# Editing a minibinder against an iron-sulfur cluster assembly accessory protein

The surface this binder covered was mostly β-strand, flanked by a helix and loops, and mixed aromatic and aliphatic side chains with polar and charged ones. It belongs to an iron-sulfur cluster assembly accessory protein from the FCB group of bacteria. Every structure and binding outcome here was computed, not measured.

Target sequence: MLTLTDRAAEQVKRLMGQDGREGLFLRVGVQGGGCSGFSYTLTFETIAKESDKRLRFGEVDVVVDPRSVPLVHGMTLDWYDGLDGSGWRFTNPNATGTCGCGHSFSA

Starting minibinder, 87 residues: DKKLLKKYKKKALKKFKKKLKKKVSNVIFIEPLPNGGFFFNGNFYLFKNGRLIKILVVQEKFKDLDEKKFYKRLDKIVDRAKKLLNQ

Folding the sequences together gives this model.
Amino acid sequence: MLTLTDRAAEQVKRLMGQDGREGLFLRVGVQGGGCSGFSYTLTFETIAKESDKRLRFGEVDVVVDPRSVPLVHGMTLDWYDGLDGSGWRFTNPNATGTCGCGHSFSA
Amino acid sequence: DKKLLKKYKKKALKKFKKKLKKKVSNVIFIEPLPNGGFFFNGNFYLFKNGRLIKILVVQEKFKDLDEKKFYKRLDKIVDRAKKLLNQ
């Protein structure tokens, strides 16, 4: 299951407030593939699909595509706010197993 | 074009060298995108019509980065961002 830290949820709520639209979802996904690895996406949307996994963290509604659910399982999204700058960070213990040219040929 | 990409690389390197004098090892430089996005501290913030629509979280280690590896990683990050803007 995907987890947001309290700091991440607060920052998402702040960004949604700046957006101004009501009923926003945060779509968490994985973009990329092949041997180059994965990048994580955060998308602000007003429509969720019936097939989405839906989660709630405080006042933040999160949706995840069915195809991304296994890739973000056990992952934590955090908002880093350090002296050198700020940004989003994922910790994902299951990120390593699917990159694939050699592995795909074996399976 | 290559000339425009070289300009962005030069800006990023200049900011990176400035940060090194202040003993900052994990800072990812801001790279402005012409069409409505920017890269800051490992994240691309992608805009459409002035509205933040997507954040791409790119996590790279920069602790032992030399100049060639920095340029190579920056090129990959910029190329990914361009693909997302064209979707």

Initially, the binder's third strand paired with the target strand running from Tyr40 to Phe44, while its second strand reached the target's Ser86 to Trp88. A script chose edits to the binder, building each variant on the baseline, the best design up to that point.

## Lys54Pro and Gln59Phe

In the binder's third strand, Lys54 rested against the target's Thr43, while Gln59 touched the target's Arg89 and Phe90 and hydrogen-bonded to the latter's backbone. Scoring Lys54Pro with Gln59Phe suggested poorer binding.

The variant could not be placed reliably. Proline tends to disrupt strands and phenylalanine lacks glutamine's hydrogen-bonding amide, so either could have been responsible.

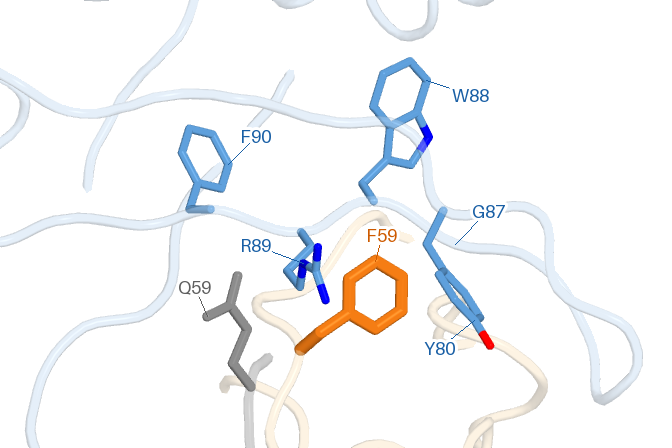
Gln59Phe overlaid on the baseline pose near the target's Arg89 and Phe90, with the old side chain gray, the new one orange and target residues blue. These views use one predicted model apiece and draw its polar contacts as dashes; the text counts only contacts that most of the models share.

## Ile53Phe and Lys54Arg

The binder's Ile53 paired backbone to backbone with the target's Phe44, next to Lys54's contact with target Thr43. Following Ile53Phe and Lys54Arg, the binder was predicted to bind less tightly.

Its position became uncertain. Both replacements were larger and may have crowded the paired strands.

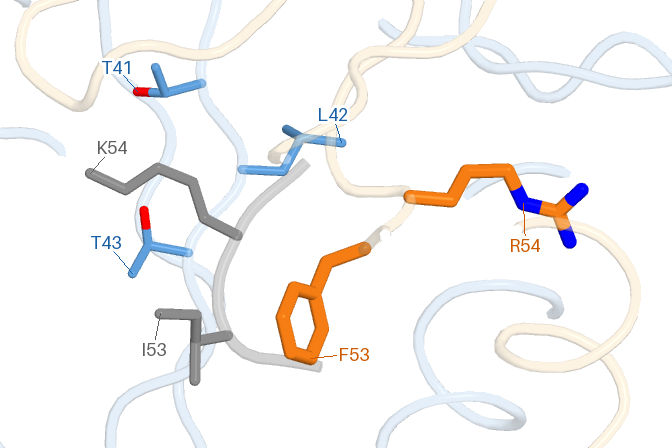
Ile53Phe and Lys54Arg overlaid on the baseline pose beside the target's Thr41, Leu42 and Thr43.

## Val27Asn and Arg51Trp

Val27, in the binder's first strand, had no lasting target contact. Arg51, in the third, formed a salt bridge and a hydrogen bond with the target's Asp19, though it also lay near the like-charged target Arg21. The binder bearing Val27Asn and Arg51Trp underperformed the baseline in the prediction.

No dependable complex emerged. Tryptophan cannot form that salt bridge, but the edit at position 27 may also have mattered.

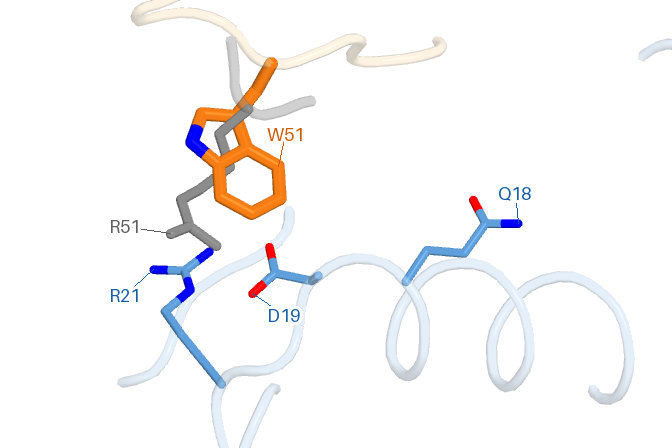
Arg51Trp overlaid on the baseline pose near the target's Asp19 and Arg21.

## Val27His

This variant changed only the binder's Val27, which did not consistently touch the target. Val27His appeared unfavorable to predicted binding.

The binding mode was unresolved, and the contacts did not explain why. Valine favors strands, so it may have supported the binder's own fold better than histidine or asparagine.

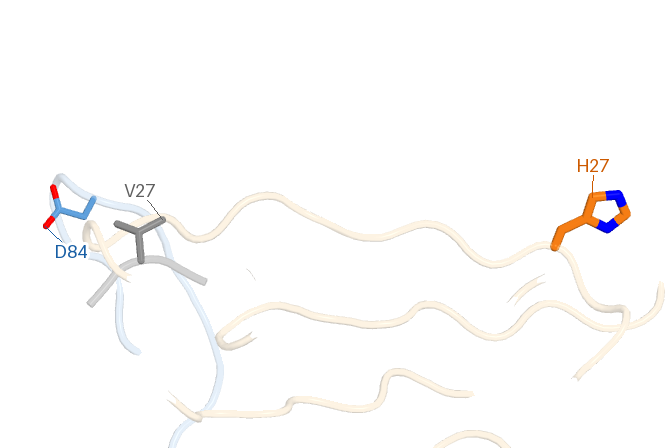
Val27His overlaid on the baseline pose near the target's Asp84.

## Lys61Phe

Lys61, in the binder's third strand, had no regular partner on the target. Scoring Lys61Phe suggested essentially unchanged binding.

Phenylalanine found no regular partner either, which probably explained the indifference. The starting design remained the baseline.

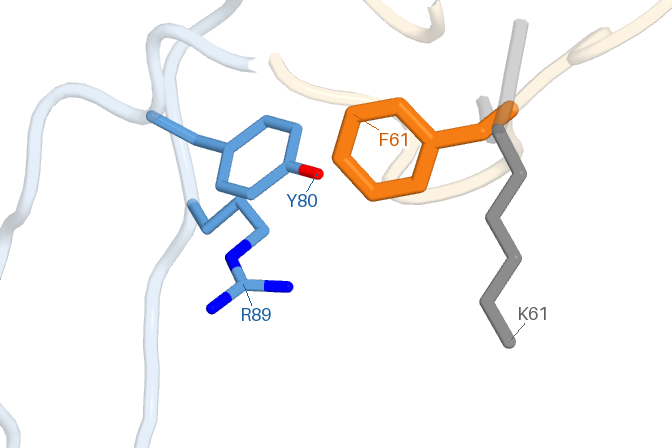
Lys61Phe near the target's Tyr80 and Arg89, with the old binder overlaid on the new pose.

## Val58Leu

The binder's Val58, also in the third strand, only grazed the target's Ser39. With Val58Leu, weaker binding was expected.

The variant had no well-defined placement. So light a contact explained little, but losing valine's β-branching may have loosened the pairing strand.

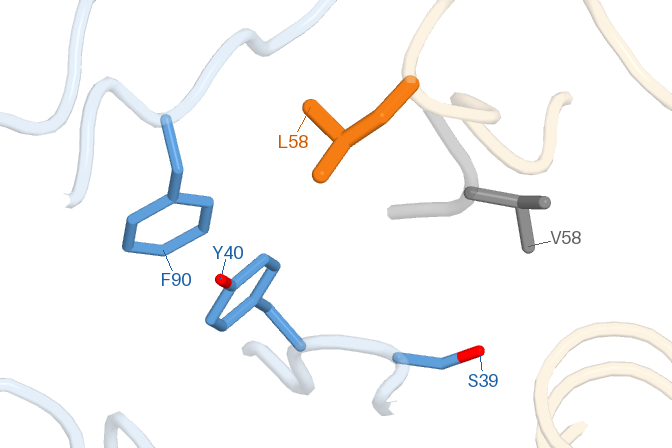
Val58Leu overlaid on the baseline pose near the target's Ser39, Tyr40 and Phe90.

## Arg51Gln

Here the binder's Arg51, partner of the target's Asp19 and neighbor of its Arg21, was edited alone. The binder bearing Arg51Gln fell below the baseline in predicted binding.

Its docking was uncertain. Glutamine removed both the attraction to Asp19 and the repulsion from Arg21, suggesting that arginine's favorable contacts had outweighed that repulsion.

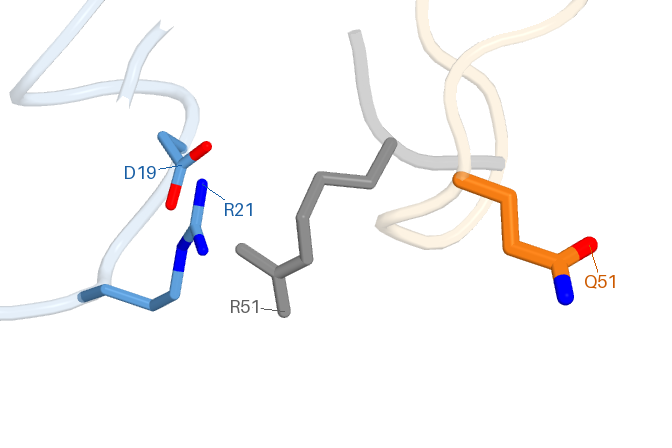
Arg51Gln beside the target's Asp19 and Arg21.

## Leu52Ala and Val57Arg

The binder's Leu52 leaned on Leu15 in a target helix. Its Val57 paired with the backbone of the target's Tyr40 and nestled among target residues Tyr40, Leu42, Trp88 and Phe90. Together, Leu52Ala and Val57Arg seemed unfavorable to modelled binding.

No convincing arrangement was found. Alanine offered less hydrophobic surface, and arginine brought a long, charged side chain to a nonpolar patch; either could have hurt.

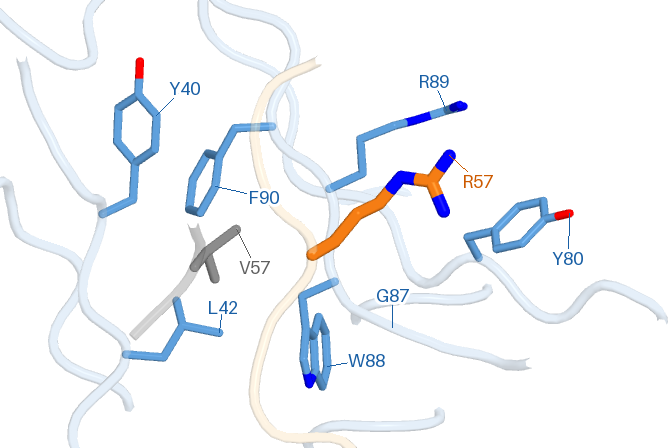
Val57Arg overlaid on the baseline pose among the target's Tyr40, Leu42, Trp88 and Phe90.

## Val58Arg

This edit again replaced the binder's Val58, which brushed the target's Ser39. Scoring Val58Arg pointed to poorer binding.

The complex was poorly defined. Arginine, like leucine, is larger than valine and lacks β-branching, so size or strand preference may have mattered.

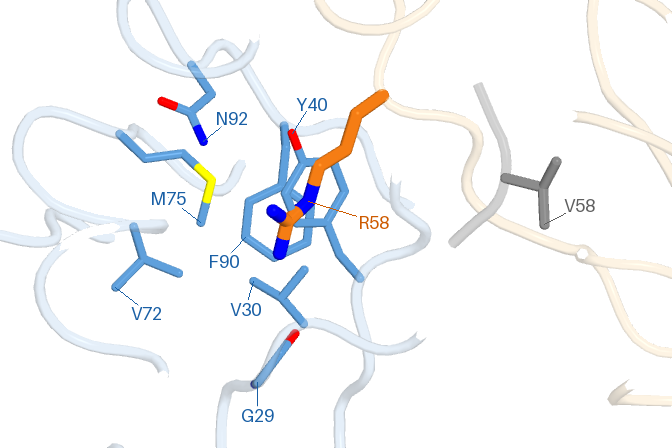
Val58Arg overlaid on the baseline pose, with target residues including Tyr40 and Phe90.

## Val24Ala and Arg51Lys

Val24, in the binder's first strand, made no persistent target contact, whereas Arg51 engaged the target's Asp19. After Val24Ala and Arg51Lys, the binder was predicted to hold the target less tightly.

It could not be positioned with confidence. Lysine kept the charge, so arginine's reach and hydrogen-bonding geometry may have counted too, although Val24Ala could equally have caused the loss.

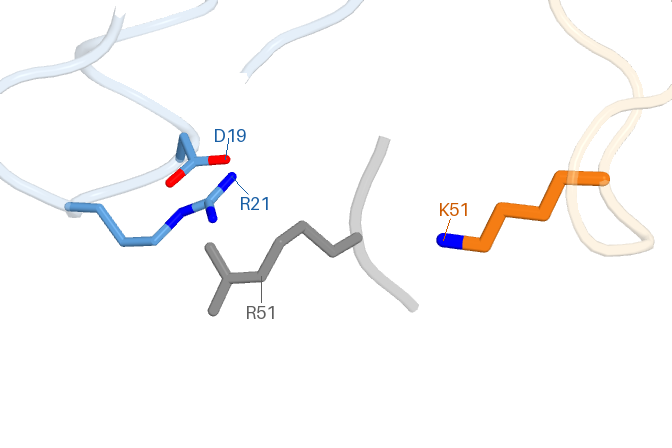
Arg51Lys overlaid on the baseline pose near the target's Asp19 and Arg21.

## Val57Leu

The binder's Val57 sat against the target's Tyr40, Leu42, Trp88 and Phe90. The binder bearing Val57Leu trailed the baseline in computed binding.

No trustworthy pose resulted. Leucine is also hydrophobic, so this patch apparently depended on shape as well. A need for a compact, β-branched residue would also fit the earlier arginine variant.

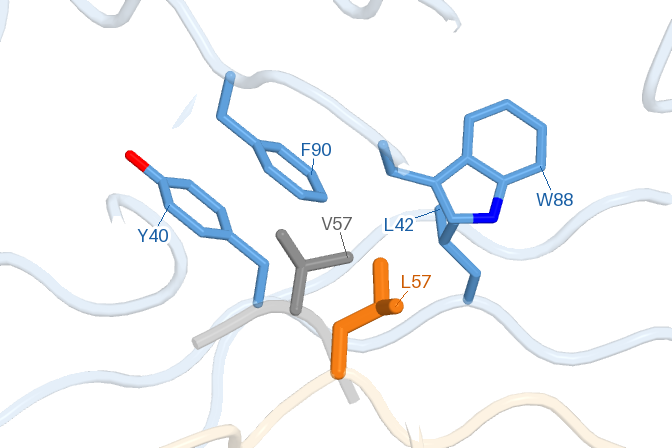
Val57Leu among the target's Tyr40, Leu42, Trp88 and Phe90.

## Asn43His and Leu84Ile

Asn43, in the binder's second strand, lay against the target's Gly87 and Trp88 and hydrogen-bonded to the Trp88 backbone. Leu84, in the binder's second helix, touched the target's Gln31. Asn43His with Leu84Ile appeared detrimental to predicted binding.

The interface was left in doubt. Histidine may have missed asparagine's hydrogen bond, or isoleucine may have suited the helix less well.

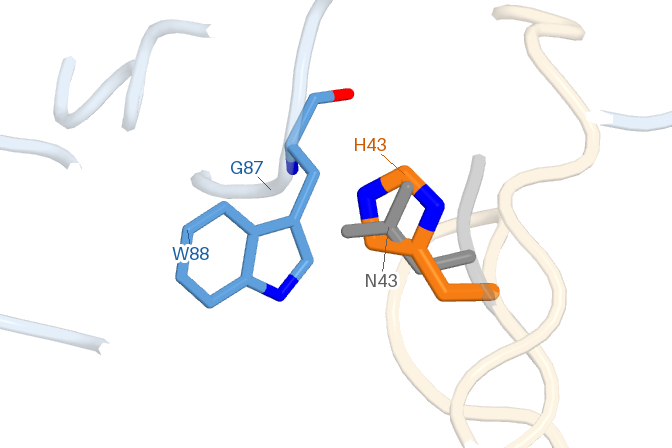
Asn43His beside the target's Gly87 and Trp88.

## Asn41Glu

Asn41, in the binder's second strand, touched the target's Ser86 and hydrogen-bonded to its backbone. Scoring Asn41Glu suggested far better binding, and this variant became the baseline.

Glu41 packed against the target's Arg89, formed a salt bridge with it and hydrogen-bonded to the backbone of target Phe90. The pose shifted, bringing the binder's Phe29 against the target's Tyr80, Gly87 and Arg89. In exchange, binder Ile53 lost its pairing with target Phe44, binder Arg51 its packing on target Asp19, and binder Val57 its contact with target Leu42. The new charge pair probably anchored this arrangement.

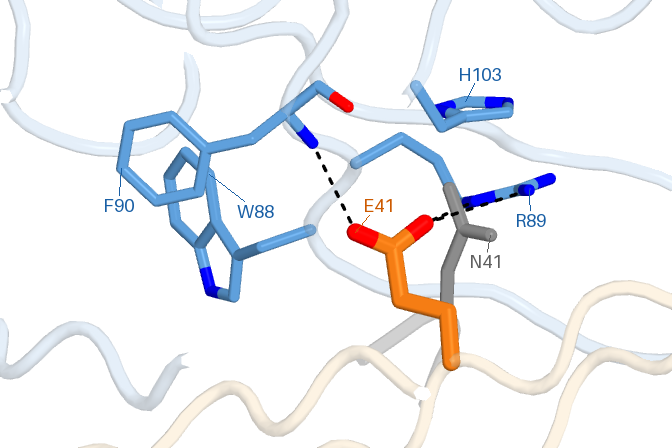
Asn41Glu near the target's Trp88, Arg89 and Phe90, with the old binder overlaid on the new pose.

## Phe29Val and Lys61Phe

In the new baseline, the binder's first-strand Phe29 covered the target's Tyr80, Gly85 to Gly87, and Arg89. Its Lys61 now paired with the backbone of target Ser36. Following Phe29Val and Lys61Phe, the binder was predicted to bind more tightly, and both edits were carried forward.

Val29 only skimmed the target's Tyr80 and Arg89, while Phe61 kept the backbone bond and packed against the target's loop residues His103 and Phe105. The binder's Glu41 traded its hydrogen bond to target Phe90 for one to target Tyr80, and binder Gln59 lost contact with target Tyr40.

Lys61Phe had been neutral earlier, so the shifted pose may have given its ring something to pack against. The smaller Val29 may also have made room for Glu41, and neither edit could be credited alone.

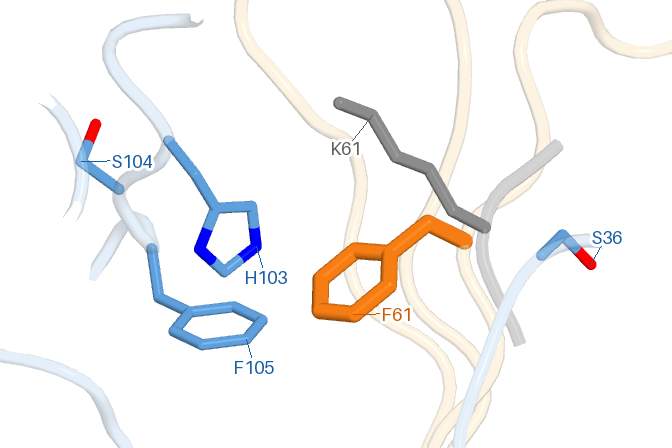
Lys61Phe beside the target's Ser36, His103 and Phe105.

## Val58Ile and Gln59Glu

The binder's Val58 lightly touched the target's Phe38 and Ser39. Its Gln59 paired with the Phe38 backbone, packed on target Phe90 and hydrogen-bonded to that residue's backbone. The binder bearing Val58Ile and Gln59Glu fell far short of the baseline in the prediction.

Neither new residue kept a stable contact, and the binder's Glu60 lost its hydrogen bond to target Ser36. Glutamate cannot donate a side-chain hydrogen bond as glutamine can, which may have released this end of the strand. Isoleucine's extra bulk could also have contributed despite its β-branching.

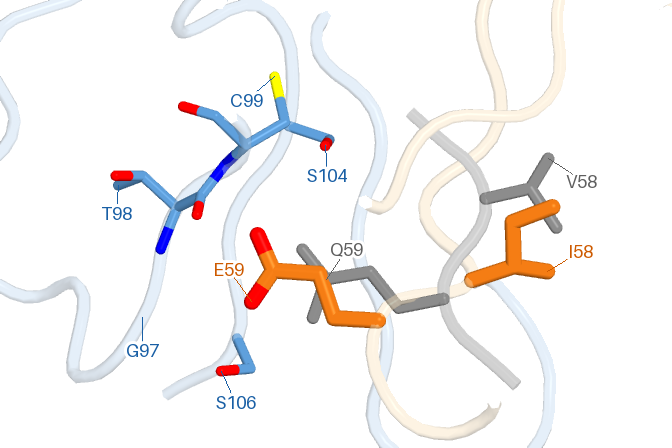
Val58Ile and Gln59Glu near the target's Cys99, Ser104 and Ser106, with the old binder overlaid on the new pose.

## Glu41Asn and Gln59Glu

The binder's Glu41 engaged the target's Arg89 and Tyr80, while its Gln59 held the target's Phe38 and Phe90. Glu41Asn with Gln59Glu appeared strongly unfavorable to predicted binding.

No reliable pose remained. The reversion removed the salt-bridging group, and Gln59Glu again removed a hydrogen-bond donor; their effects could not be separated.

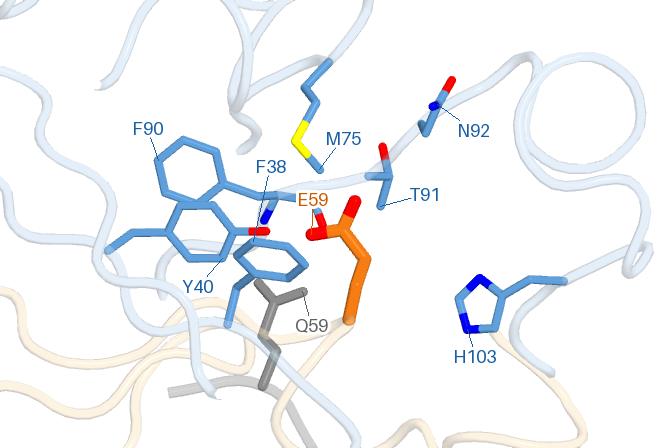
Gln59Glu overlaid on the baseline pose near the target's Phe38, Tyr40 and Phe90.

## The final design

The best design carried Phe29Val, Asn41Glu and Lys61Phe. It was predicted to bind far better than the start, with a confidently modelled interface.

Final sequence: DKKLLKKYKKKALKKFKKKLKKKVSNVIVIEPLPNGGFFFEGNFYLFKNGRLIKILVVQEFFKDLDEKKFYKRLDKIVDRAKKLLNQ

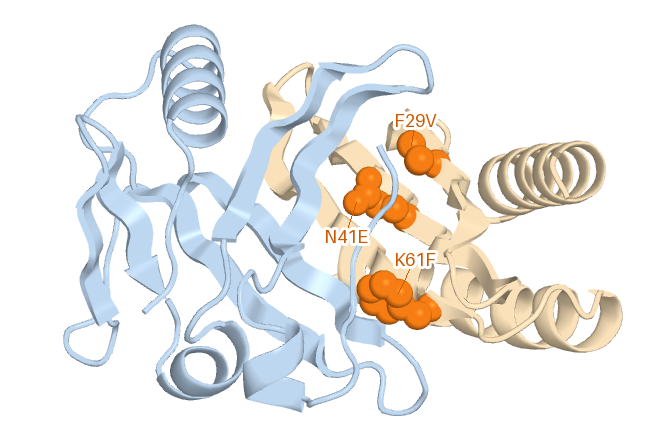
The final complex, with the target pale blue, the binder pale orange and side chains differing from the start as orange spheres.

## What this target wants

The predictions favored a binder strand that paired through positions 55, 57, 59 and 61 with the backbones of the target's Leu42, Tyr40, Phe38 and Ser36. Along it, the binder's Ile55 and compact Val57 covered the hydrophobic patch around target Trp88. Binder Gln59 and Asn43 supplied amides for the backbones of target Phe90 and Trp88, respectively.

The clearest gain came from glutamate at binder position 41, facing the target's Arg89, which binder Glu31 also engaged in the final design. Arginine at binder position 51 suited the target's Asp19. An aromatic ring at binder position 61, against the target's His103 and Phe105, was favored in the shifted pose together with valine at 29.

The predictions argued against larger residues at binder positions 57 and 58, and against replacing the binder's Arg51 or Val27, even though Val27 made no lasting target contact. Proline in the pairing strand and replacements for binder Gln59 also warranted caution, although both were tested only alongside other edits.